Scientist: Which surface of the target does this minibinder cover? The target is the YjbR protein from Allokutzneria, possibly just one domain of it.

Target sequence: MPLSSAVRQRCRAFLPPNEALHYLFPAMASADRYGGSFGVIVAVTERKVVVLACSPFSHDRPESVWAEHPRATELGPVETGAGPTITLGDLVMEFDDEYVAVVCAADAELSGDYAMPPDPLPDL

Starting binder sequence: SKKMSKEKRKELALIARNLFADLDAAEEKYMEEGNEEKADEVNFEMFALFVEMVEAQFENDQEKAEKAVEKLRELRKKYAQ

Computed backbone of the complex, before any changes:
Amino acid sequence: MPLSSAVRQRCRAFLPPNEALHYLFPAMASADRYGGSFGVIVAVTERKVVVLACSPFSHDRPESVWAEHPRATELGPVETGAGPTITLGDLVMEFDDEYVAVVCAADAELSGDYAMPPDPLPDL
Amino acid sequence: SKKMSKEKRKELALIARNLFADLDAAEEKYMEEGNEEKADEVNFEMFALFVEMVEAQFENDQEKAEKAVEKLRELRKKYAQ
Repeated sequence: MPLSSAVRQRCRAFLPPNEALHYLFPAMASADRYGGSFGVIVAVTERKVVVLACSPFSHDRPESVWAEHPRATELGPVETGAGPTITLGDLVMEFDDEYVAVVCAADAELSGDYAMPPDPLPDL
Repeated sequence: SKKMSKEKRKELALIARNLFADLDAAEEKYMEEGNEEKADEVNFEMFALFVEMVEAQFENDQEKAEKAVEKLRELRKKYAQ
């Protein structure tokens, strides 16, 4: 299920108003130094990859910018196991299977070749 | 199904990107009008076709990619004029 239009608008409030938002996906993030997991929404704009930290009570409500990375930052590779994960900065992020397509499309955009990789997503 | 050349994959991807941009604009217009129900309808259908398009490209399946593009055109006709 995609994030609702209301959630997308809440995310845009943390982004420059004239910067195109290309991809958006939710995940559960963890880092060793924080001792737990928390909800995030990852926003990929034309210029940046922005990690939005969500309320502990509502993972569809972004509250702050956790991190920003240059757009050239690759999101993958997607690792398989109990579910799809990526590592972005110091965060390990786990997301639903349906968002693997979003991650892969964002990375394919970086090549300037809008064709997807020939080897499909990891087994899920 | 027929495998795509690199040029064909790029052609279909760029067509789809333009259709997604039109649908994103339609969704945003509904939000500006306060019609969240219609905005969510566009968002849901658009996301389903986004996944279909990505899968077709991963499978290198021209027929599947072309069908996804046709569904996107029909969706644009329905919501974006």

Colleague: It covers the target's N-terminus and the adjoining helix, around Pro2, Ser5 and Arg8, then a helical patch around Ala101 and Val102, and a loop carrying Met116. Two binder helices make the contacts. All structures and outcomes here are computed rather than measured, so the effects on binding may be mistaken. Each step is compared with the reference, the best design up to that point.

Scientist: In the binder's second helix, Phe44 rests against the target's Met1 and Pro2. Does Phe44→Tyr improve binding?

Colleague: No, predicted binding is neither better nor worse, so the reference stays. Tyrosine meets the same residues, which suggests that the ring does the work and the added hydroxyl is tolerated.

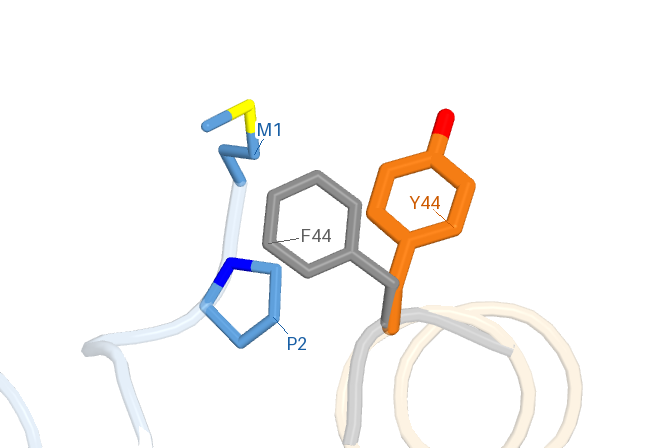
Phe44→Tyr beside the target's Met1 and Pro2, with the old side chain gray, the new one orange and target residues blue. The close-ups each come from a single predicted structure, whose polar contacts are dashed; a bond that most other predictions lack is treated as absent in the text.

Scientist: Lys6, in the binder's first helix, has no lasting contact with the target. Does binding survive Lys6→Gln intact?

Colleague: Yes, intact in the prediction, and we keep the reference. Glutamine finds no steady partner either, so this charge seems to matter little.

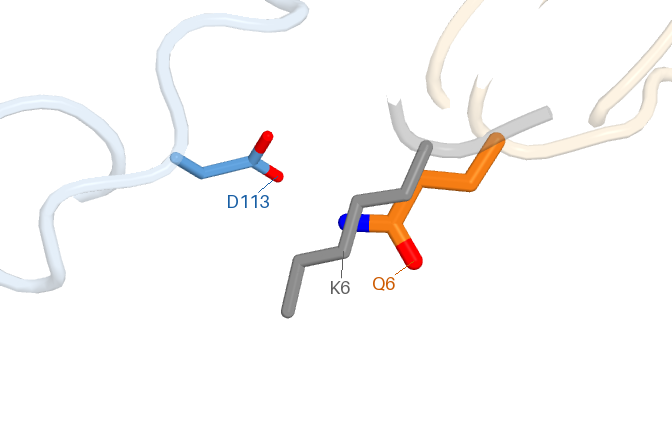
Lys6→Gln, shown with the target's Asp113.

Scientist: In the second helix, Ala39 grazes the target's Ser5, while Phe47 nestles among its Pro2, Glu98, Tyr99 and Val102. True or false: Ala39→Trp + Phe47→Ile changes binding very little.

Colleague: False; predicted binding deteriorates sharply, and the pair is dropped. No reliable bound arrangement emerges. Isoleucine may underfill the aromatic ring's site, or tryptophan may crowd Ser5, but the effects can't be separated.

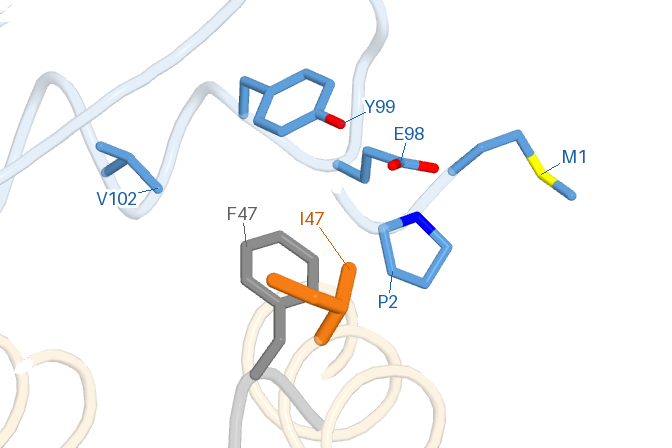
Phe47→Ile with the target's Met1, Pro2, Glu98, Tyr99 and Val102.

Scientist: Arg17, in the first helix, only brushes the target's Tyr114. How is binding affected by Arg17→Val?

Colleague: Negatively, by prediction, so arginine stays. Valine touches the target's Pro117, but the binder's Phe50 loses the target's Ala101. A short, branched side chain may seat the binder less well than a long, flexible one.

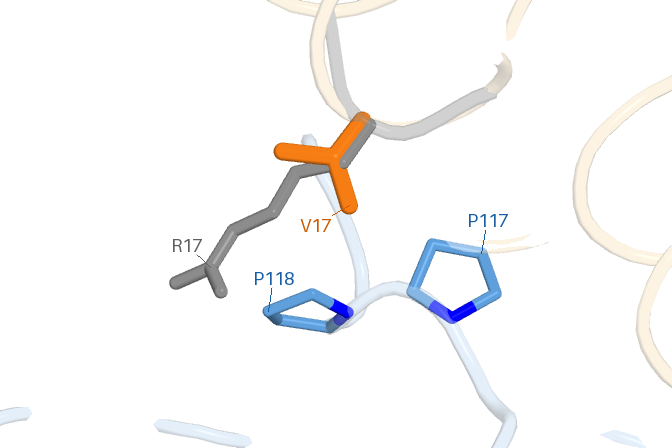
Arg17→Val near the target's Pro117 and Pro118, with the old binder overlaid on the new pose.

Scientist: The binder's Arg9, in the same helix, leans on the target's Ala115. Is Arg9→Met an improvement?

Colleague: No, the computed result is about even, and the reference stands. Methionine holds no steady contact, so touching Ala115 from here probably contributes little.

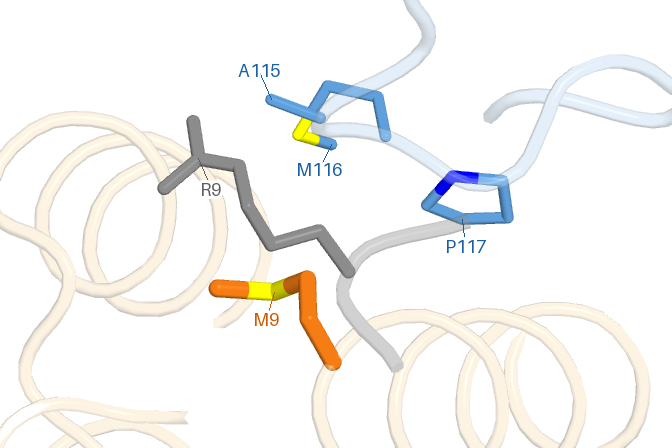
Arg9→Met near the target's Ala115, Met116 and Pro117.

Scientist: In the second helix, Asn43 skims the target from Pro2 to Ser5 and at Arg8, and Phe58 lies against its Met116. Does binding survive Asn43→Gln + Phe58→Pro?

Colleague: No, it is predicted to weaken, and neither swap is kept. Glutamine reaches Pro2, but proline has no stable contact, and the binder's Val54 loses Met116 while its Met53 picks it up. Proline removes a broad nonpolar face and can disturb a helix, making it a plausible but unproven cause.

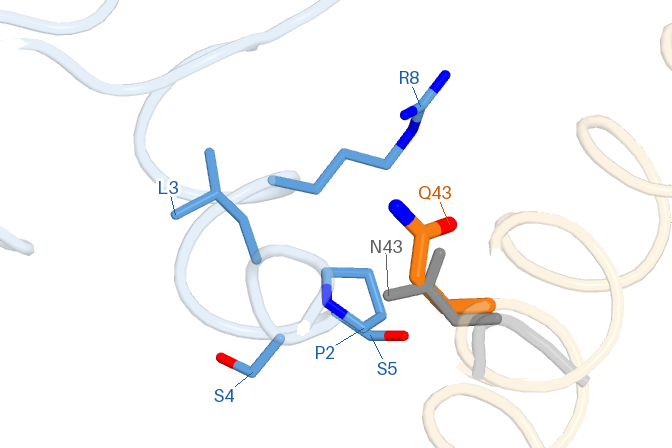
Asn43→Gln with the target's Pro2, Leu3, Ser4, Ser5 and Arg8.

Scientist: In the first helix, Lys6 has no regular partner and Met31 touches the target's Ser5. True or false: Lys6→Phe + Met31→Glu makes little difference.

Colleague: False; modelled binding deteriorates, so both are discarded. Phenylalanine meets the target's Tyr114, and glutamate hydrogen-bonds to Ser5 and forms a salt bridge with the target's Arg8. However, the binder's Glu27 loses its bond to Ser5, and its Phe44 leaves Pro2. The new contacts may be displacing more useful ones.

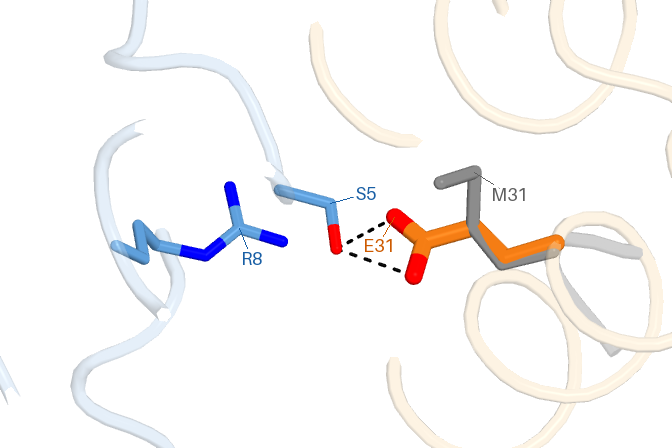
Met31→Glu with the target's Ser5 and Arg8, the old binder overlaid on the new pose.

Scientist: Leu14, in the first helix, makes no steady contact, and Phe47 occupies the target's Pro2, Tyr99 and Val102 site. How does Leu14→Phe + Phe47→Arg affect binding?

Colleague: Very negatively in the prediction, with no trustworthy pose, so the reference holds. Burying a charge among largely nonpolar groups is usually costly. Both pairs that remove Phe47 end this way, which points to that ring, although neither isolates it.

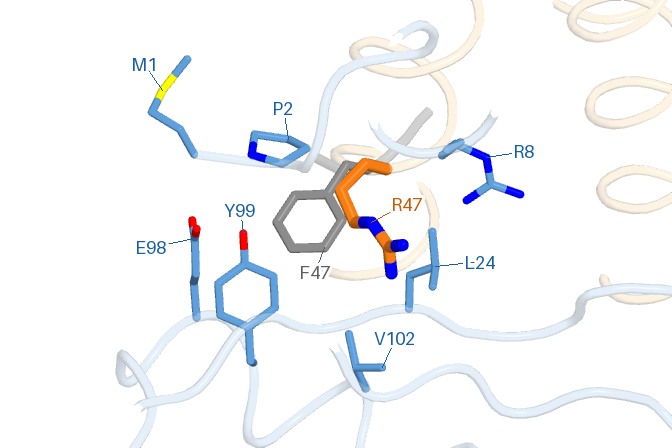
Phe47→Arg with target residues including Pro2, Arg8, Glu98, Tyr99 and Val102.

Scientist: In the second helix, Phe44 contacts the target's Met1 and Pro2, and Gln57 its Met116. Does Phe44→Tyr + Gln57→Leu improve binding?

Colleague: Yes, a predicted improvement, and this becomes the reference. Tyrosine keeps Pro2, leucine has no firm target contact, and the binder's Glu28 gains a salt bridge to the target's Arg12. Since Phe44→Tyr alone is neutral, Leu57 or the combination seems responsible. Leucine might stabilize the helix, but its contacts don't explain the gain.

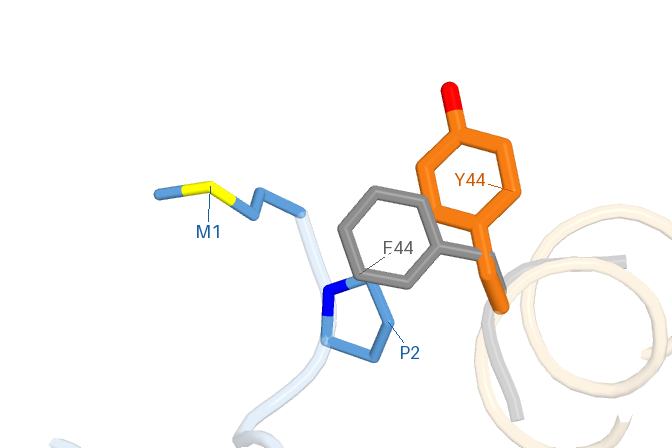
Phe44→Tyr with the target's Met1 and Pro2.

Scientist: Neither Phe20 nor Ala21, in the binder's first helix, steadily touches the target. Does binding survive Phe20→Leu + Ala21→Arg?

Colleague: Yes, and it is predicted to improve, so both enter the reference. Leucine stays off the target, and arginine just reaches the target's His22. Elsewhere, the binder's Asp24 pairs with the target's Arg12, and its Glu55 meets the target's Leu124. The pair may help the binder settle, though neither swap can claim the credit alone.

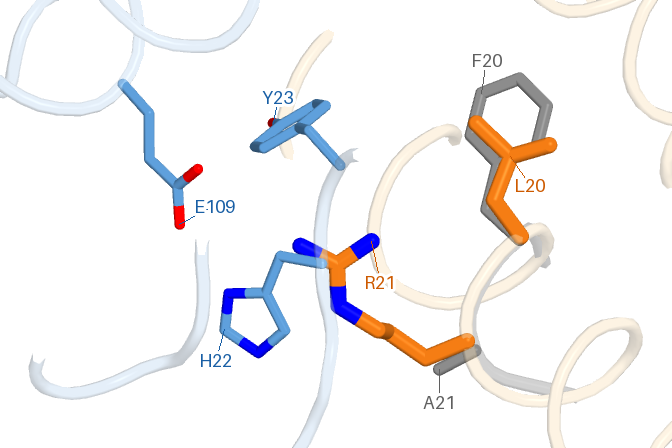
Phe20→Leu + Ala21→Arg near the target's His22, Tyr23 and Glu109.

Scientist: The binder's Glu27 hydrogen-bonds to the target's Ser5 and forms a salt bridge with its Arg8, while Leu57 has no steady partner. True or false: Glu27→Tyr + Leu57→Tyr leaves binding much the same.

Colleague: False; predicted binding deteriorates greatly, and both are dropped. Tyr57 reaches the target's Ala115 and Met116, but Tyr27 only grazes Ser5 and Arg8. The binder shifts, and its Asp24 loses Arg12. Replacing a carboxylate with a bulky neutral ring probably suits this positive patch poorly.

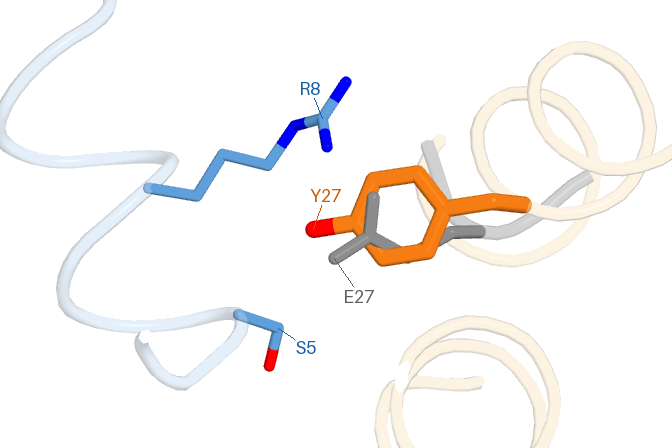
Glu27→Tyr with the target's Ser5 and Arg8.

Scientist: The binder's Asp24 forms salt bridges with the target's Arg8 and Arg12, and Val54, in the second helix, sits against its Ala101. How is binding affected by Asp24→Glu + Val54→Thr?

Colleague: Negatively, by a wide predicted margin, so the reference stays. Glutamate loses those bridges and merely skims the target's Leu21 and His22. Threonine retains Ala101 but brings a hydroxyl to a nonpolar contact. Either could hurt, and the right charge seems insufficient without the right reach.

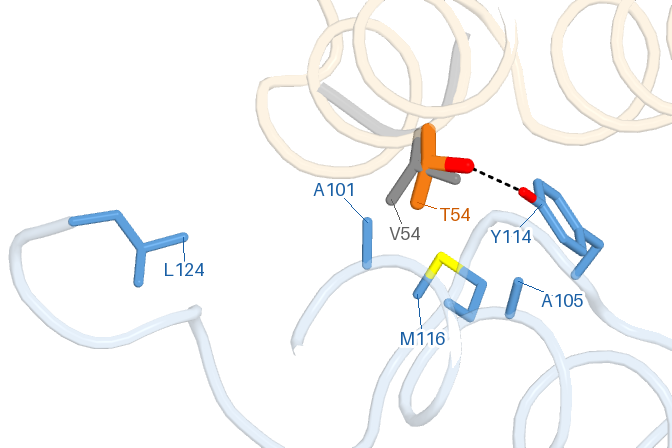
Val54→Thr with the target's Ala101, Ala105, Tyr114, Met116 and Leu124.

Scientist: In the first helix, Ala13 touches the target's Tyr114, and Arg21 lightly meets its His22. Is Ala13→Thr + Arg21→Tyr an improvement?

Colleague: No, a large predicted regression, and neither is kept. Threonine still touches Tyr114, tyrosine brushes His22 and the target's Glu109, and the binder's Glu55 loses Leu124. The contacts explain little. Removing a positive charge near Glu109 could matter, as could threonine's poorer fit in a helix.

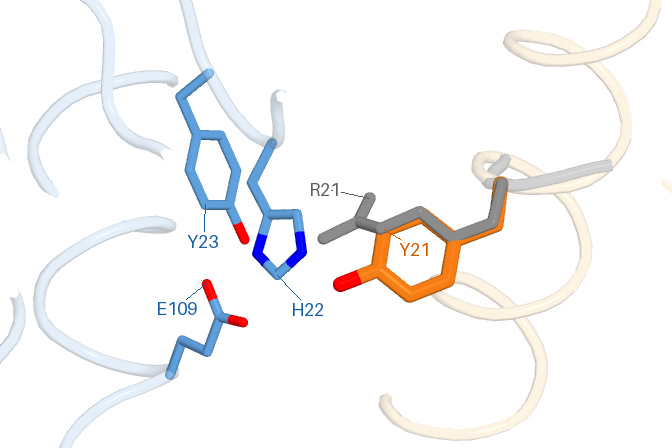
Arg21→Tyr with the target's His22, Tyr23 and Glu109.

Scientist: In the second helix, Asp40 hydrogen-bonds to the side chain and backbone of the target's Ser5. Phe58 now contacts the target's Cys104, Met116 and Pro117. Does binding survive Asp40→Arg + Phe58→Ala?

Colleague: No, it weakens markedly in the model, so the reference is unchanged. Neither new residue holds on to the target, the pose moves, and the binder's Asp24 loses Arg12. Giving up a polar anchor and a nonpolar one together probably loosens both ends of the interface.

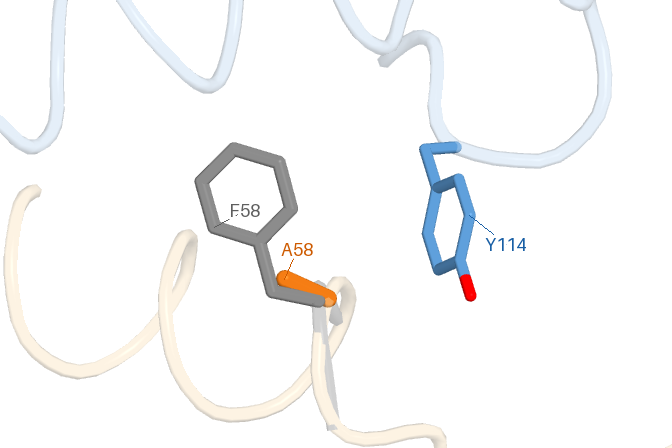
Phe58→Ala with the target's Tyr114, the old binder overlaid on the new pose.

Scientist: The binder's Glu27 and Asp40 both bond to the target's Ser5, and Glu27 also pairs with its Arg8. True or false: Glu27→Gln + Asp40→Arg has little effect.

Colleague: False; computed binding deteriorates steeply, and the pair is set aside. Glutamine keeps a hydrogen bond to Ser5 but cannot make the salt bridge, and arginine scarcely reaches Ser5. Acids probably suit this spot because they can both accept hydrogen bonds and offset the target's arginines.

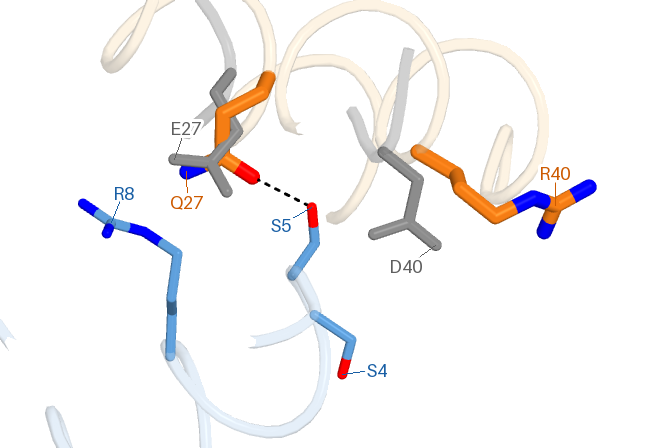
Glu27→Gln + Asp40→Arg with the target's Ser4, Ser5 and Arg8.

Scientist: Glu28, in the first helix, lies against the target's Arg12 and forms a salt bridge with it. How is binding affected by Glu28→Lys?

Colleague: Positively, according to the prediction, and this is the new reference. Lysine still lies along Arg12 and hydrogen-bonds to the backbone of the target's Pro17, while the binder's Asp40 adds a backbone bond to Ser5. With the binder's Asp24 and Glu27 already pairing with Arg12, another acid may be worth less than a long donor that reaches Pro17.

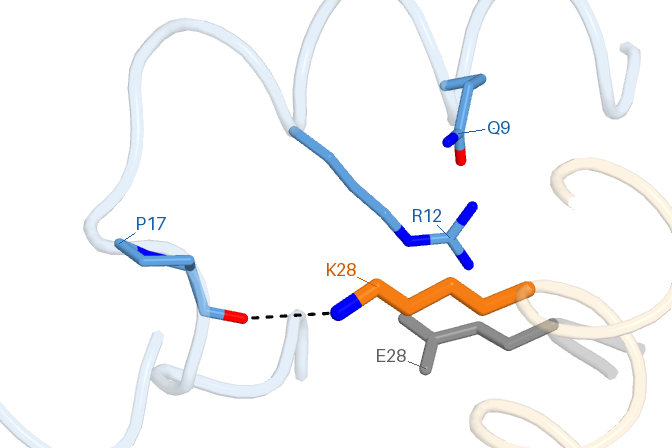
Glu28→Lys with the target's Gln9, Arg12 and Pro17.

Scientist: In the second helix, Ala39 bonds through its backbone to the target's Ser5, and Asn43 bonds to the backbone of the target's Leu3. Does Ala39→Gln + Asn43→His improve binding?

Colleague: No, it is a large predicted regression, and both are discarded. Those bonds vanish. Glutamine touches the target's Ser5 and Leu124, and histidine its Arg8 and Pro120. The pose changes, and the binder's Ala13, Leu14 and Arg17 all lose the target's Tyr114. Larger side chains may prevent a close approach to the target's N-terminus.

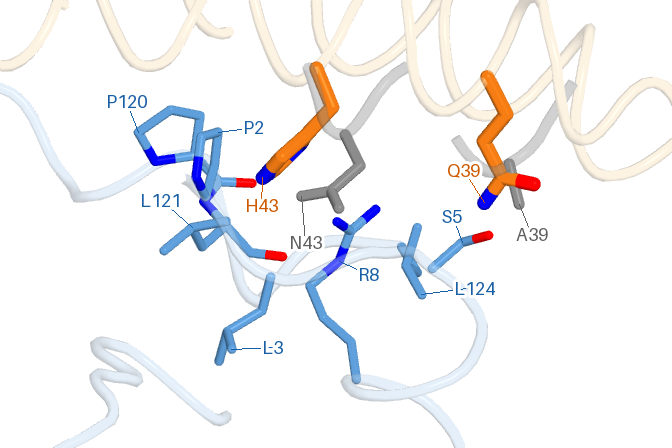
Ala39→Gln + Asn43→His with target residues including Leu3, Ser5, Arg8, Pro120 and Leu124.

Scientist: Asn43 has that bond to the target's Leu3, and Phe58 now rests on the target's Met116, Asp119 and Pro120. Does binding survive Asn43→Arg + Phe58→Arg?

Colleague: No, it is expected to weaken greatly, so we keep the reference. Arg43 sits close to the target's Arg8, where like charges should repel. Arg58 touches the target's Cys104 and Pro120 but misses Met116. The binder moves and again loses contacts with Tyr114. Either swap could contribute.

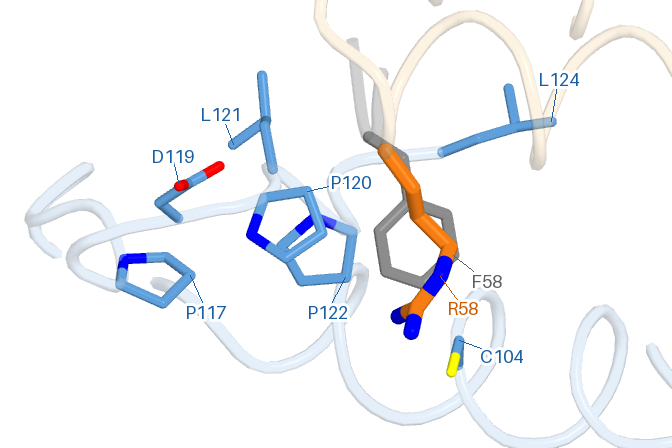
Phe58→Arg with target residues including Cys104, Pro117, Asp119 and Pro120.

Scientist: The binder's Asp24 and Glu27 both pair with the target's Arg8 and Arg12, and Glu27 also bonds to its Ser5. True or false: Asp24→Arg + Glu27→Asp changes binding very little.

Colleague: False; predicted binding deteriorates badly, and neither is kept. Arginine ends up against the target's Pro122, aspartate retains only the bridge to Arg8, and the pose slips, losing contacts with Tyr114. Reversing one charge and shortening the other side chain probably undoes the match to the target's arginines.

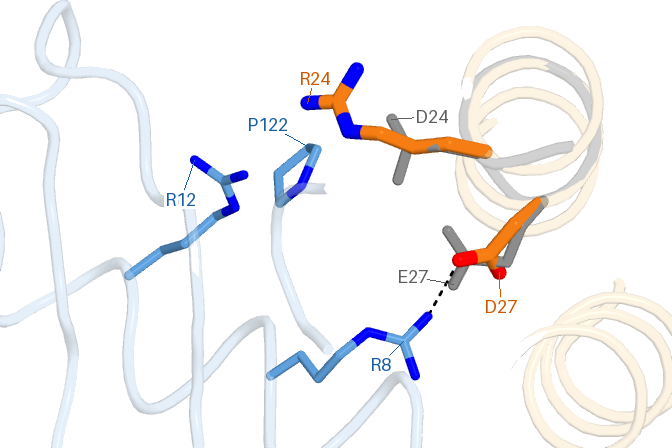
Asp24→Arg + Glu27→Asp with the target's Arg8, Arg12 and Pro122, the old binder overlaid on the new pose.

Scientist: Which design comes out best overall?

Colleague: The one carrying Phe20→Leu + Ala21→Arg + Glu28→Lys + Phe44→Tyr + Gln57→Leu. It is predicted to bind far better than the start, with a confidently modelled interface. In that model, the binder's Arg21 hydrogen-bonds to the target's His22 and pairs with its Glu109, and Leu57 touches its Met116.

Final binder sequence: SKKMSKEKRKELALIARNLLRDLDAAEKKYMEEGNEEKADEVNYEMFALFVEMVEALFENDQEKAEKAVEKLRELRKKYAQ

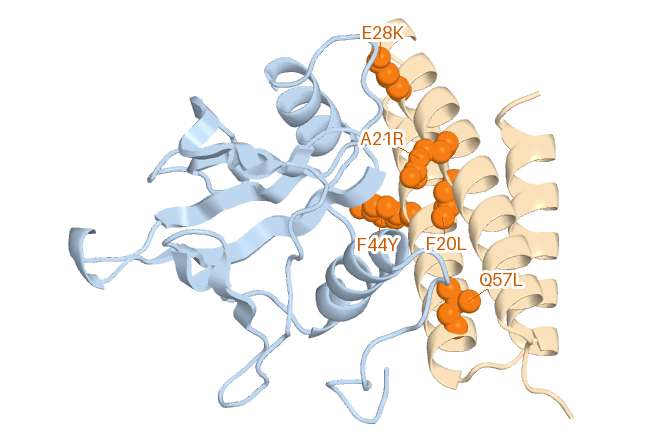
The whole final complex, with the target pale blue, the binder pale orange and side chains that differ from the start as orange spheres.

Scientist: So what does this target want from a binder?

Colleague: The predictions favor acids facing the target's Ser5, Arg8 and Arg12, namely the binder's Asp24, Glu27 and Asp40, with compact Ala39 and Asn43 bonding to the target's N-terminal stretch. They favor long, positive side chains alongside: Lys28 for the backbone of the target's Pro17, and Arg17 and Arg21 for its Glu109.

Along the second helix, they favor aromatic and nonpolar side chains. The binder's Tyr44 and Phe47 cover the target's Pro2, with Phe47 extending to Tyr99 and Val102. Its Phe50 and Val54 meet the target's Ala101, and its Leu57 and Phe58 meet the target's Met116.

They disfavor losing the rings at binder positions 47 and 58, neutralizing or resizing those acids, adding bulk at 39 and 43, and placing arginine at 24, 40 or 43. Those warnings rest on paired swaps, so each position's share is uncertain.